Engineer: The target is a MarR family DNA-binding transcriptional regulator from Eubacteriales.

Target sequence: MKQYYLQQILSTIFFISNKIQTKGDELDERLTVRQWMTLLSIIHLPENNVSYSQIANIMGCSKQNAKKLVSVLERKGMVMISKNKFDNRAVNIEIVENCRSFLQRYYEKGNEQLKQMFKDFDEEELKILWSLLKKFATFDGSQWIGFDEKVPIDKRKEEER

Starting minibinder: PTYEDLFQATAEVVRRYLDHGKVEPAENYATLMVETYSDDGALSRAQAIRMARRLAKIIRDAQ

This is the structural model for those sequences.
């Protein structure tokens, strides 16, 4: 009985991840869900200290996959890659100025889709689901604390002035 | 912000890409920002066309 649930949970997470990406990629032709999650990871890291390793850790992917994702975002003009001023063999990755207003709109559209995705869940079910997923995410001793809801997508309006 | 403020902020990033030889990112950024400003209602259609042409000229002149 327990082994059945382990197998079902694993395969279901894999299925849901693919389904969310397939549906989410239809939201805006300028970004895939993975590209959006990469940008969100960069936004939640300290300015002047954003590396491929940090992005990979938040994304739950390899450093090489993070580098490929960032390369696509650079080509799209959404991030800029520069040398780290404390270690010229390292890079720093930053969101390009003014791009944040576009990302805010993408986020707002995505929230409407997210509300529909969870329309049959009440708040207690969401709390339990988040708690259990967070517990599972640490199965290898790593930590995952989620994204801080207080970090705004478009925190700077100075680019508009 | 004024039309000129938006243009100058956008052109600054475009020039940074060009200074590093990143022509395709510069082009894609310029397109993205004109579309974004238009979606925000910050540019009229005529202003968007003009801004796109001005940014394209910067990119052409750098090559």

Analyst: All structures and binding changes here are computational predictions, not measurements.

Engineer: The first candidate swaps binder Ala9 to Met and Asn28 to Leu. Ala9 grazes target Asn98, while Asn28 hydrogen-bonds to the target's Arg75 backbone and rests against Lys76. What happens?

Analyst: Predicted binding is reduced, so the starting design stays. No reliable pose emerges. Leucine cannot make that side-chain hydrogen bond, which may matter, but neither swap is tested alone.

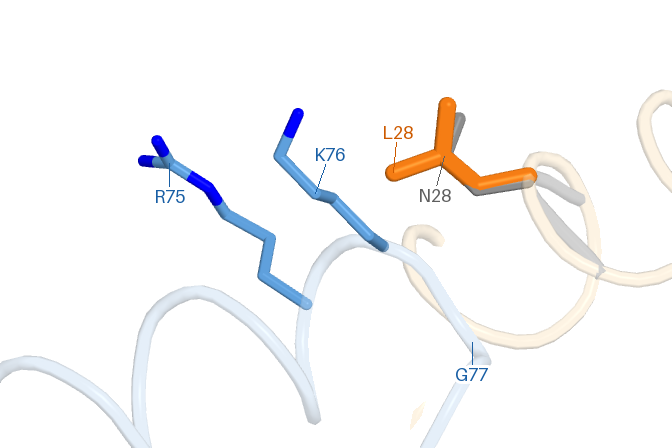
Binder Asn28 to Leu, overlaid on the earlier pose, with the old side chain gray, the new one orange and target Arg75, Lys76 and Gly77 blue. These views use one predicted model apiece and draw its polar contacts as dashes; some don't hold up in repeat predictions, and the text doesn't count them.

Engineer: What about binder Leu6 to Ile, in helix 1? Leu6 has no consistent contact with the target.

Analyst: Predicted binding is essentially unchanged, and Leu6 stays. That fits a position contributing little, though the candidate's pose is uncertain.

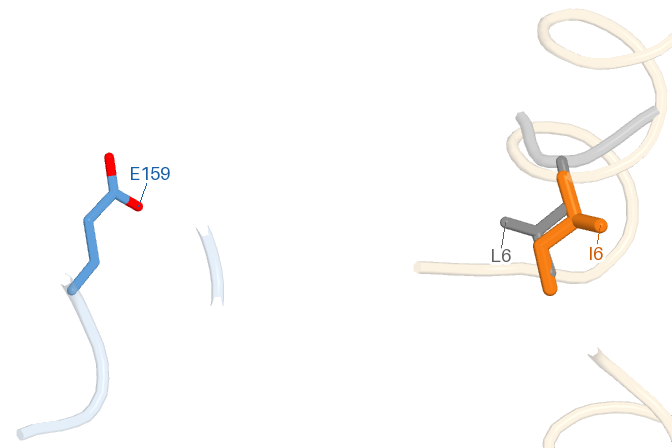
Binder Leu6 to Ile, with target Glu159.

Engineer: In helix 2, binder Asp40 lies against target Arg105 and forms a salt bridge with it. How does Asp40 to Met fare?

Analyst: It is expected to enhance affinity, and becomes the best design so far. Met40 gives up the salt bridge but still touches Arg105. Its flexible, nonpolar side chain may suit the arginine's hydrocarbon stem.

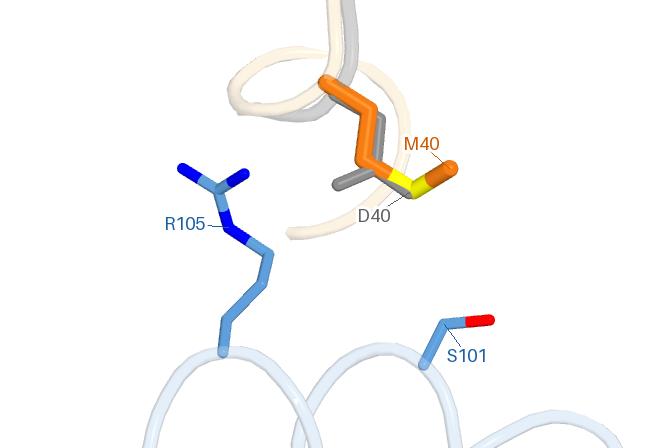
Binder Asp40 to Met, with target Ser101 and Arg105.

Engineer: And binder Pro25 to Tyr? This helix 2 proline sits against target Glu74.

Analyst: Predicted binding is sharply reduced, so proline stays. There is no dependable pose to inspect, but a large aromatic ring may not fit there.

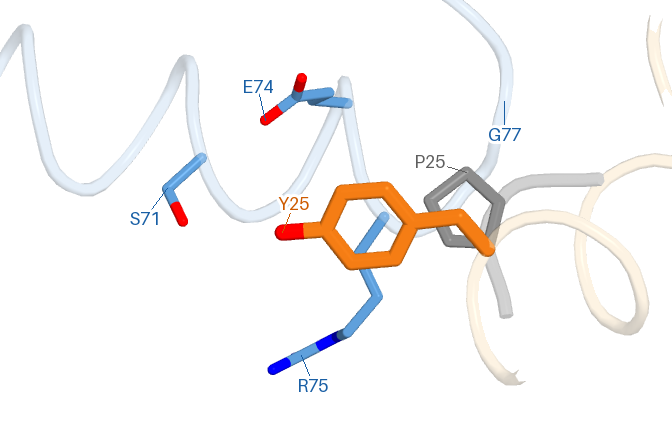
Binder Pro25 to Tyr, with target Ser71, Glu74, Arg75 and Gly77.

Engineer: Binder Arg16, in helix 1, lies along target Met80 and forms a salt bridge with target Glu94. What does Arg16 to Val do?

Analyst: It is predicted to impair binding severely, and is dropped. The new contacts are uncertain, but valine has neither the charge nor the reach of arginine, and both could matter.

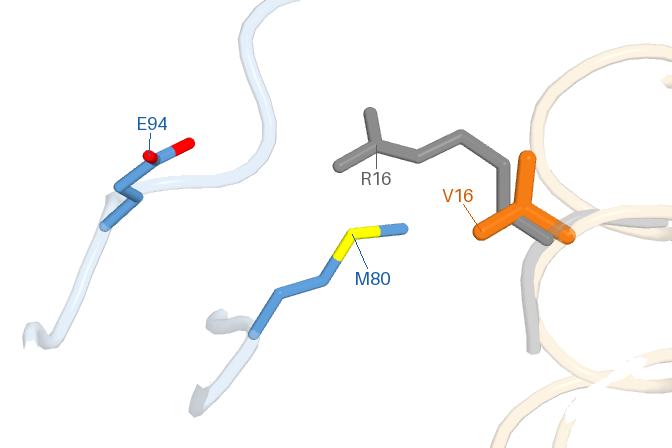
Binder Arg16 to Val, with target Met80 and Glu94.

Engineer: With those same contacts at stake, what about Arg16 to Met?

Analyst: Predicted binding is again greatly reduced, so Arg16 remains. This pose is also unresolved. A long nonpolar chain is apparently not enough, which points to the charge pairing with target Glu94.

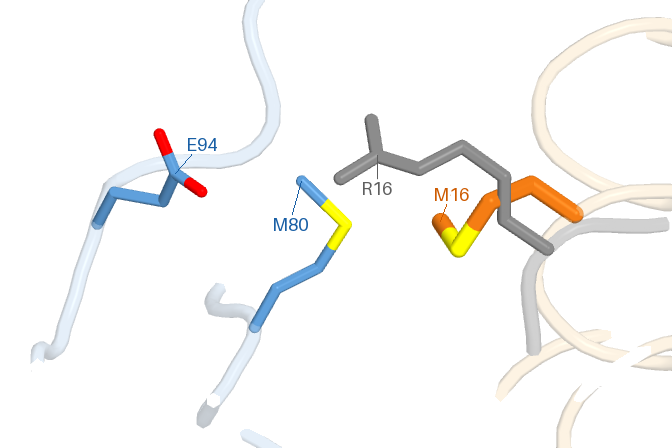
Binder Arg16 to Met, with target Met80 and Glu94.

Engineer: Take binder Tyr17 to Phe together with Asp39 to Glu. Tyr17, in helix 1, touches target Gly77, Met80 and Val96 and hydrogen-bonds to the Val79 backbone. Asp39, in helix 2, only brushes target Arg30 and Arg105.

Analyst: Predicted binding is greatly improved, and both swaps enter the best design so far. Phe17 keeps the packing without the hydrogen bond. Glu39 forms a salt bridge with target Arg30, and its backbone hydrogen-bonds to target Arg105. Glutamate's extra reach may help, though this candidate cannot separate the two swaps.

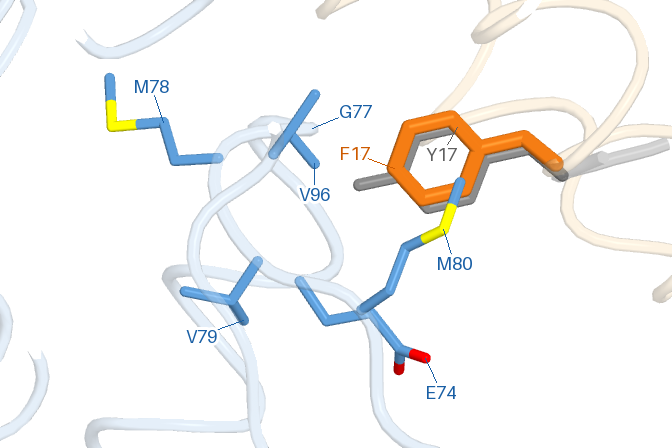
Binder Tyr17 to Phe, with target residues including Gly77, Val79, Met80 and Val96.

Engineer: Binder Leu32, in helix 2, nestles against target Met78 and Phe102. How about Leu32 to Phe?

Analyst: That is expected to reduce affinity substantially, so leucine stays. The ring keeps both partners and adds target Arg30 and Cys99, while binder Thr36 loses contact with target Ser101. The added bulk may disturb the neighboring fit.

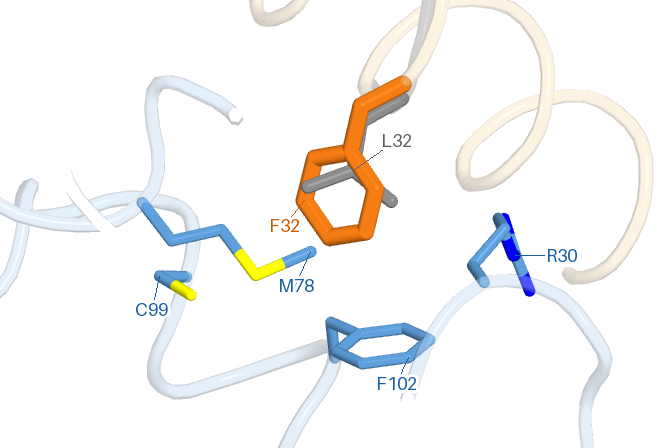
Binder Leu32 to Phe, with target Arg30, Met78, Cys99 and Phe102.

Engineer: On the same helix, binder Tyr29 leans on target Gly77 and Val96. What comes of Tyr29 to Asn?

Analyst: The swap is predicted to improve binding, and is carried forward. Asn29 touches target Gly77 and hydrogen-bonds to its backbone and to target Asn98. That asparagine also gains contact with binder Val13 but loses a hydrogen bond to the binder's Ala9 backbone. A compact amide probably suits these polar partners better than the ring does.

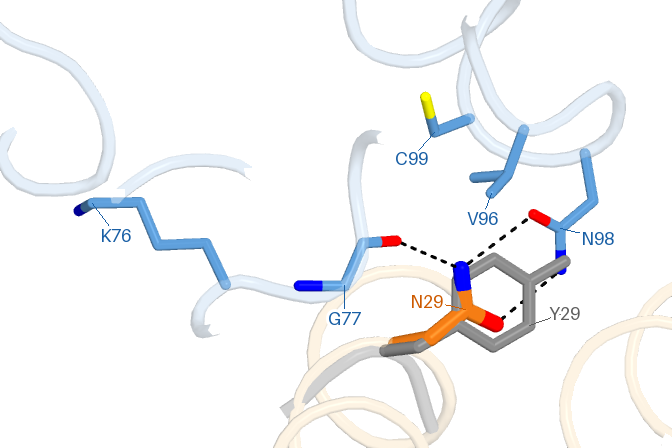
Binder Tyr29 to Asn, with target residues including Gly77, Val96 and Asn98.

Engineer: And binder Tyr37 to Phe, also in helix 2? The tyrosine just skims target Asn98 and Ser101.

Analyst: Predicted binding is about the same, so Tyr37 stays. Phe37 has only a glancing contact with Ser101, and the hydroxyl seems to contribute little.

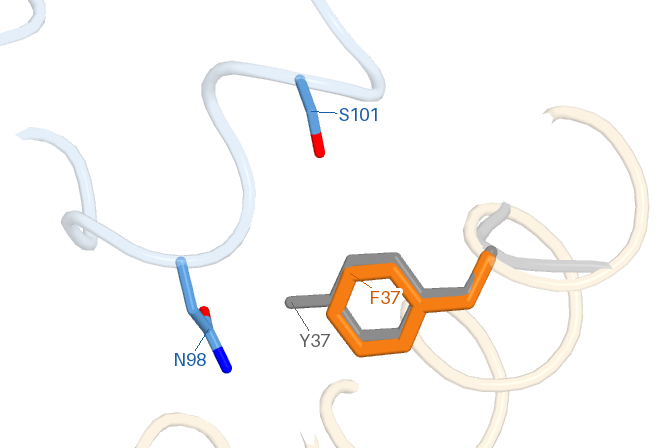
Binder Tyr37 to Phe, with target Asn98 and Ser101.

Engineer: Binder Pro25 now rests against target Glu74 and Arg75. What does Pro25 to Thr give?

Analyst: Predicted binding is reduced, and the swap is set aside. Thr25 makes only faint contact with target Glu74, Arg75 and Gly77, and binder Asn29 loses its packing against Gly77. The branched side chain may seat this stretch of helix less well.

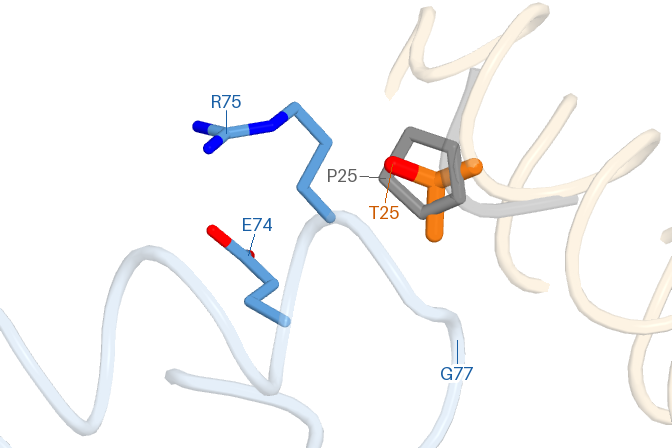
Binder Pro25 to Thr, with target Glu74, Arg75 and Gly77.

Engineer: What about reverting binder Phe17 to Tyr? The ring currently contacts target Gly77, Met80 and Val96.

Analyst: Predicted binding is effectively unchanged, and Phe17 is retained. Tyrosine keeps those contacts and restores the hydrogen bond to the target's Val79 backbone. This suggests that binder Asp39 to Glu supplies most of the earlier paired gain.

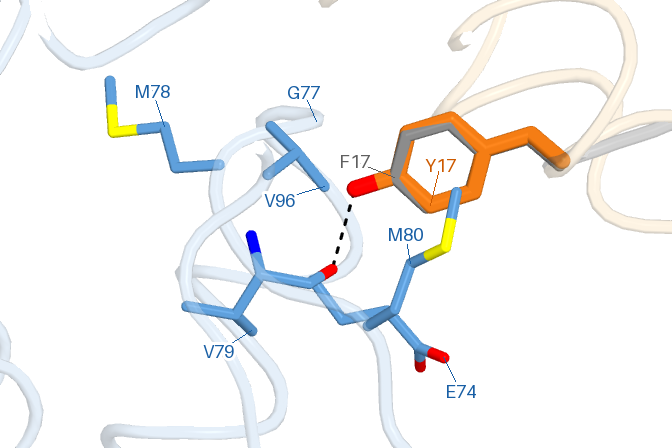
Binder Phe17 to Tyr, with target residues including Gly77, Val79, Met80 and Val96.

Engineer: Binder Val13, in helix 1, meets target Val96 and Asn98. How does Val13 to Thr compare?

Analyst: Expected affinity holds about level, so valine stays. Threonine touches the same pair, probably because its shape is so similar.

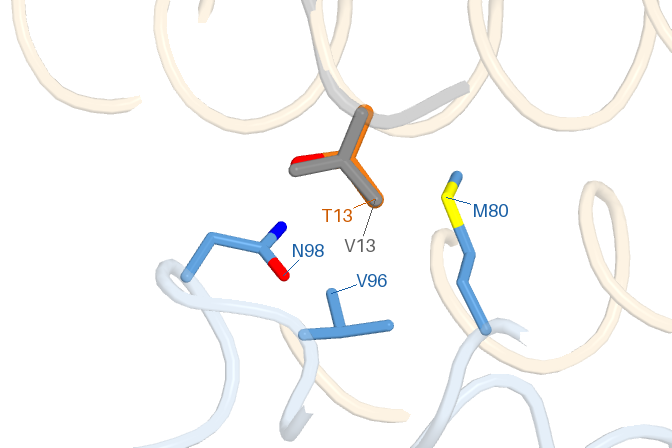
Binder Val13 to Thr, with target Met80, Val96 and Asn98.

Engineer: In helix 2, binder Thr36 contacts target Ser101 and Phe102. What about Thr36 to Phe?

Analyst: Predicted binding is roughly unchanged, and Thr36 remains. The ring adds target Arg105 to those partners, binder Thr10 gains a hydrogen bond to target Asn98, and binder Leu32 reaches target Arg30. However, binder Glu35 comes near the like-charged target Glu29, and binder Pro25 loses target Arg75. The gains and costs may cancel.

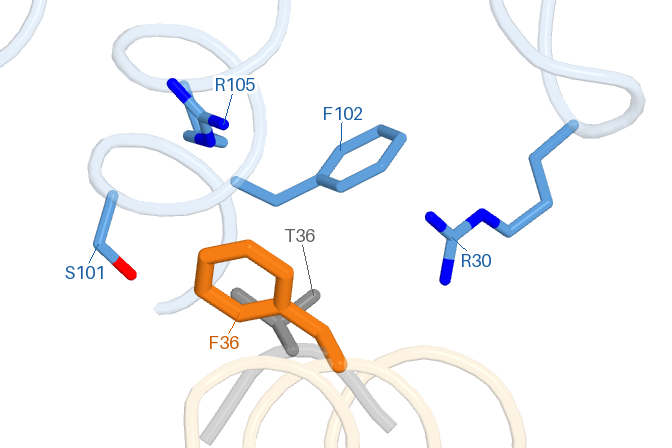
Binder Thr36 to Phe, with target Arg30, Ser101, Phe102 and Arg105.

Engineer: And binder Pro25 to Ser, where proline touches target Glu74 and Arg75?

Analyst: There is little change in predicted binding, so proline is kept. Ser25 trades that packing for a hydrogen bond to the Glu74 backbone, which may compensate without adding bulk.

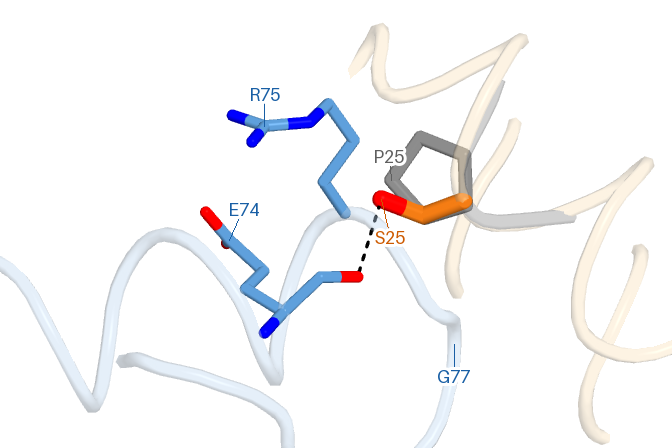
Binder Pro25 to Ser, with target Glu74, Arg75 and Gly77.

Engineer: How does binder Leu32 to Trp fare, at the contact with target Met78 and Phe102?

Analyst: It is predicted to impair binding strongly, and is dropped. Trp32 keeps both contacts, adds target Arg30 and Cys99, and hydrogen-bonds to the target's Lys76 backbone. Those contacts don't explain the loss. As with phenylalanine, the ring may be too bulky.

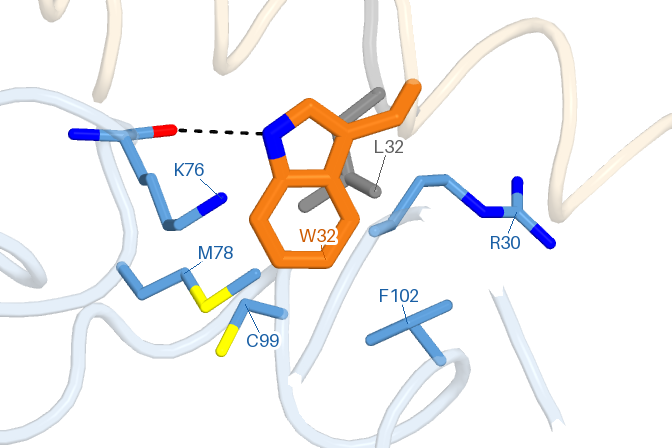
Binder Leu32 to Trp, with target Arg30, Lys76, Met78, Cys99 and Phe102.

Engineer: Binder Asn28, in helix 2, hydrogen-bonds to the target's Arg75 backbone and touches Lys76. What about Asn28 to Ser?

Analyst: Predicted binding is about unchanged, and Asn28 stays. Serine preserves both interactions, although binder Pro25 loses contact with target Arg75. A small hydrogen-bond donor appears sufficient.

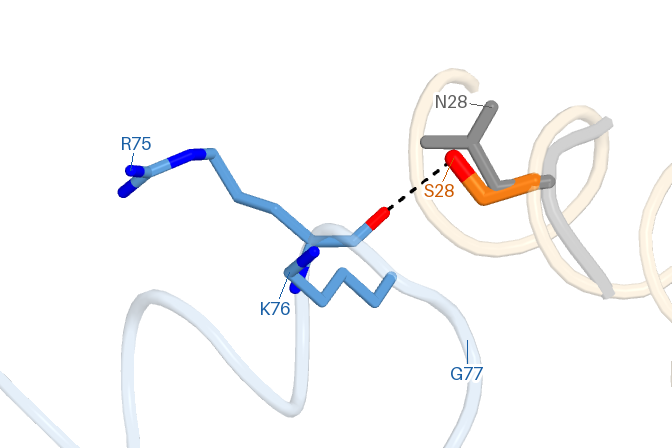
Binder Asn28 to Ser, with target Arg75, Lys76 and Gly77.

Engineer: Which design is best overall?

Analyst: The binder carrying Tyr17 to Phe, Tyr29 to Asn, Asp39 to Glu and Asp40 to Met. Its predicted binding is greatly improved over the start, and its interface is modelled with confidence.

Final sequence: PTYEDLFQATAEVVRRFLDHGKVEPAENNATLMVETYSEMGALSRAQAIRMARRLAKIIRDAQ

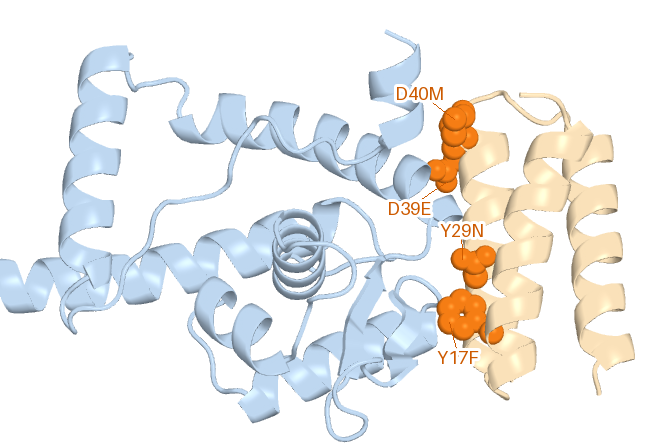
The final complex, with the target pale blue, the binder pale orange and side chains that differ from the start as orange spheres.

Engineer: What does this target want from a binder?

Analyst: On binder helix 1, the predictions favor Arg16 pairing with target Glu94, Phe or Tyr at 17 against target Gly77, Met80 and Val96, and a compact Val or Thr at 13.

On helix 2, they favor Pro or Ser at 25, Asn or Ser at 28 to bond with the target backbone, and Asn29 to link target Gly77 and Asn98. Further along, they favor a medium-sized Leu32 against target Met78 and Phe102, Glu39 reaching target Arg30, and Met40 beside target Ser101 and Arg105. Binder positions 36 and 37 tolerate Phe. Salt bridges from binder Lys22 to target Glu74 and from binder Glu35 to target Arg30 persist, though no swap tests them.

The predictions argue against nonpolar replacements for binder Arg16, Tyr or Thr at 25, and aromatic bulk at 32, even when that bulk adds contacts.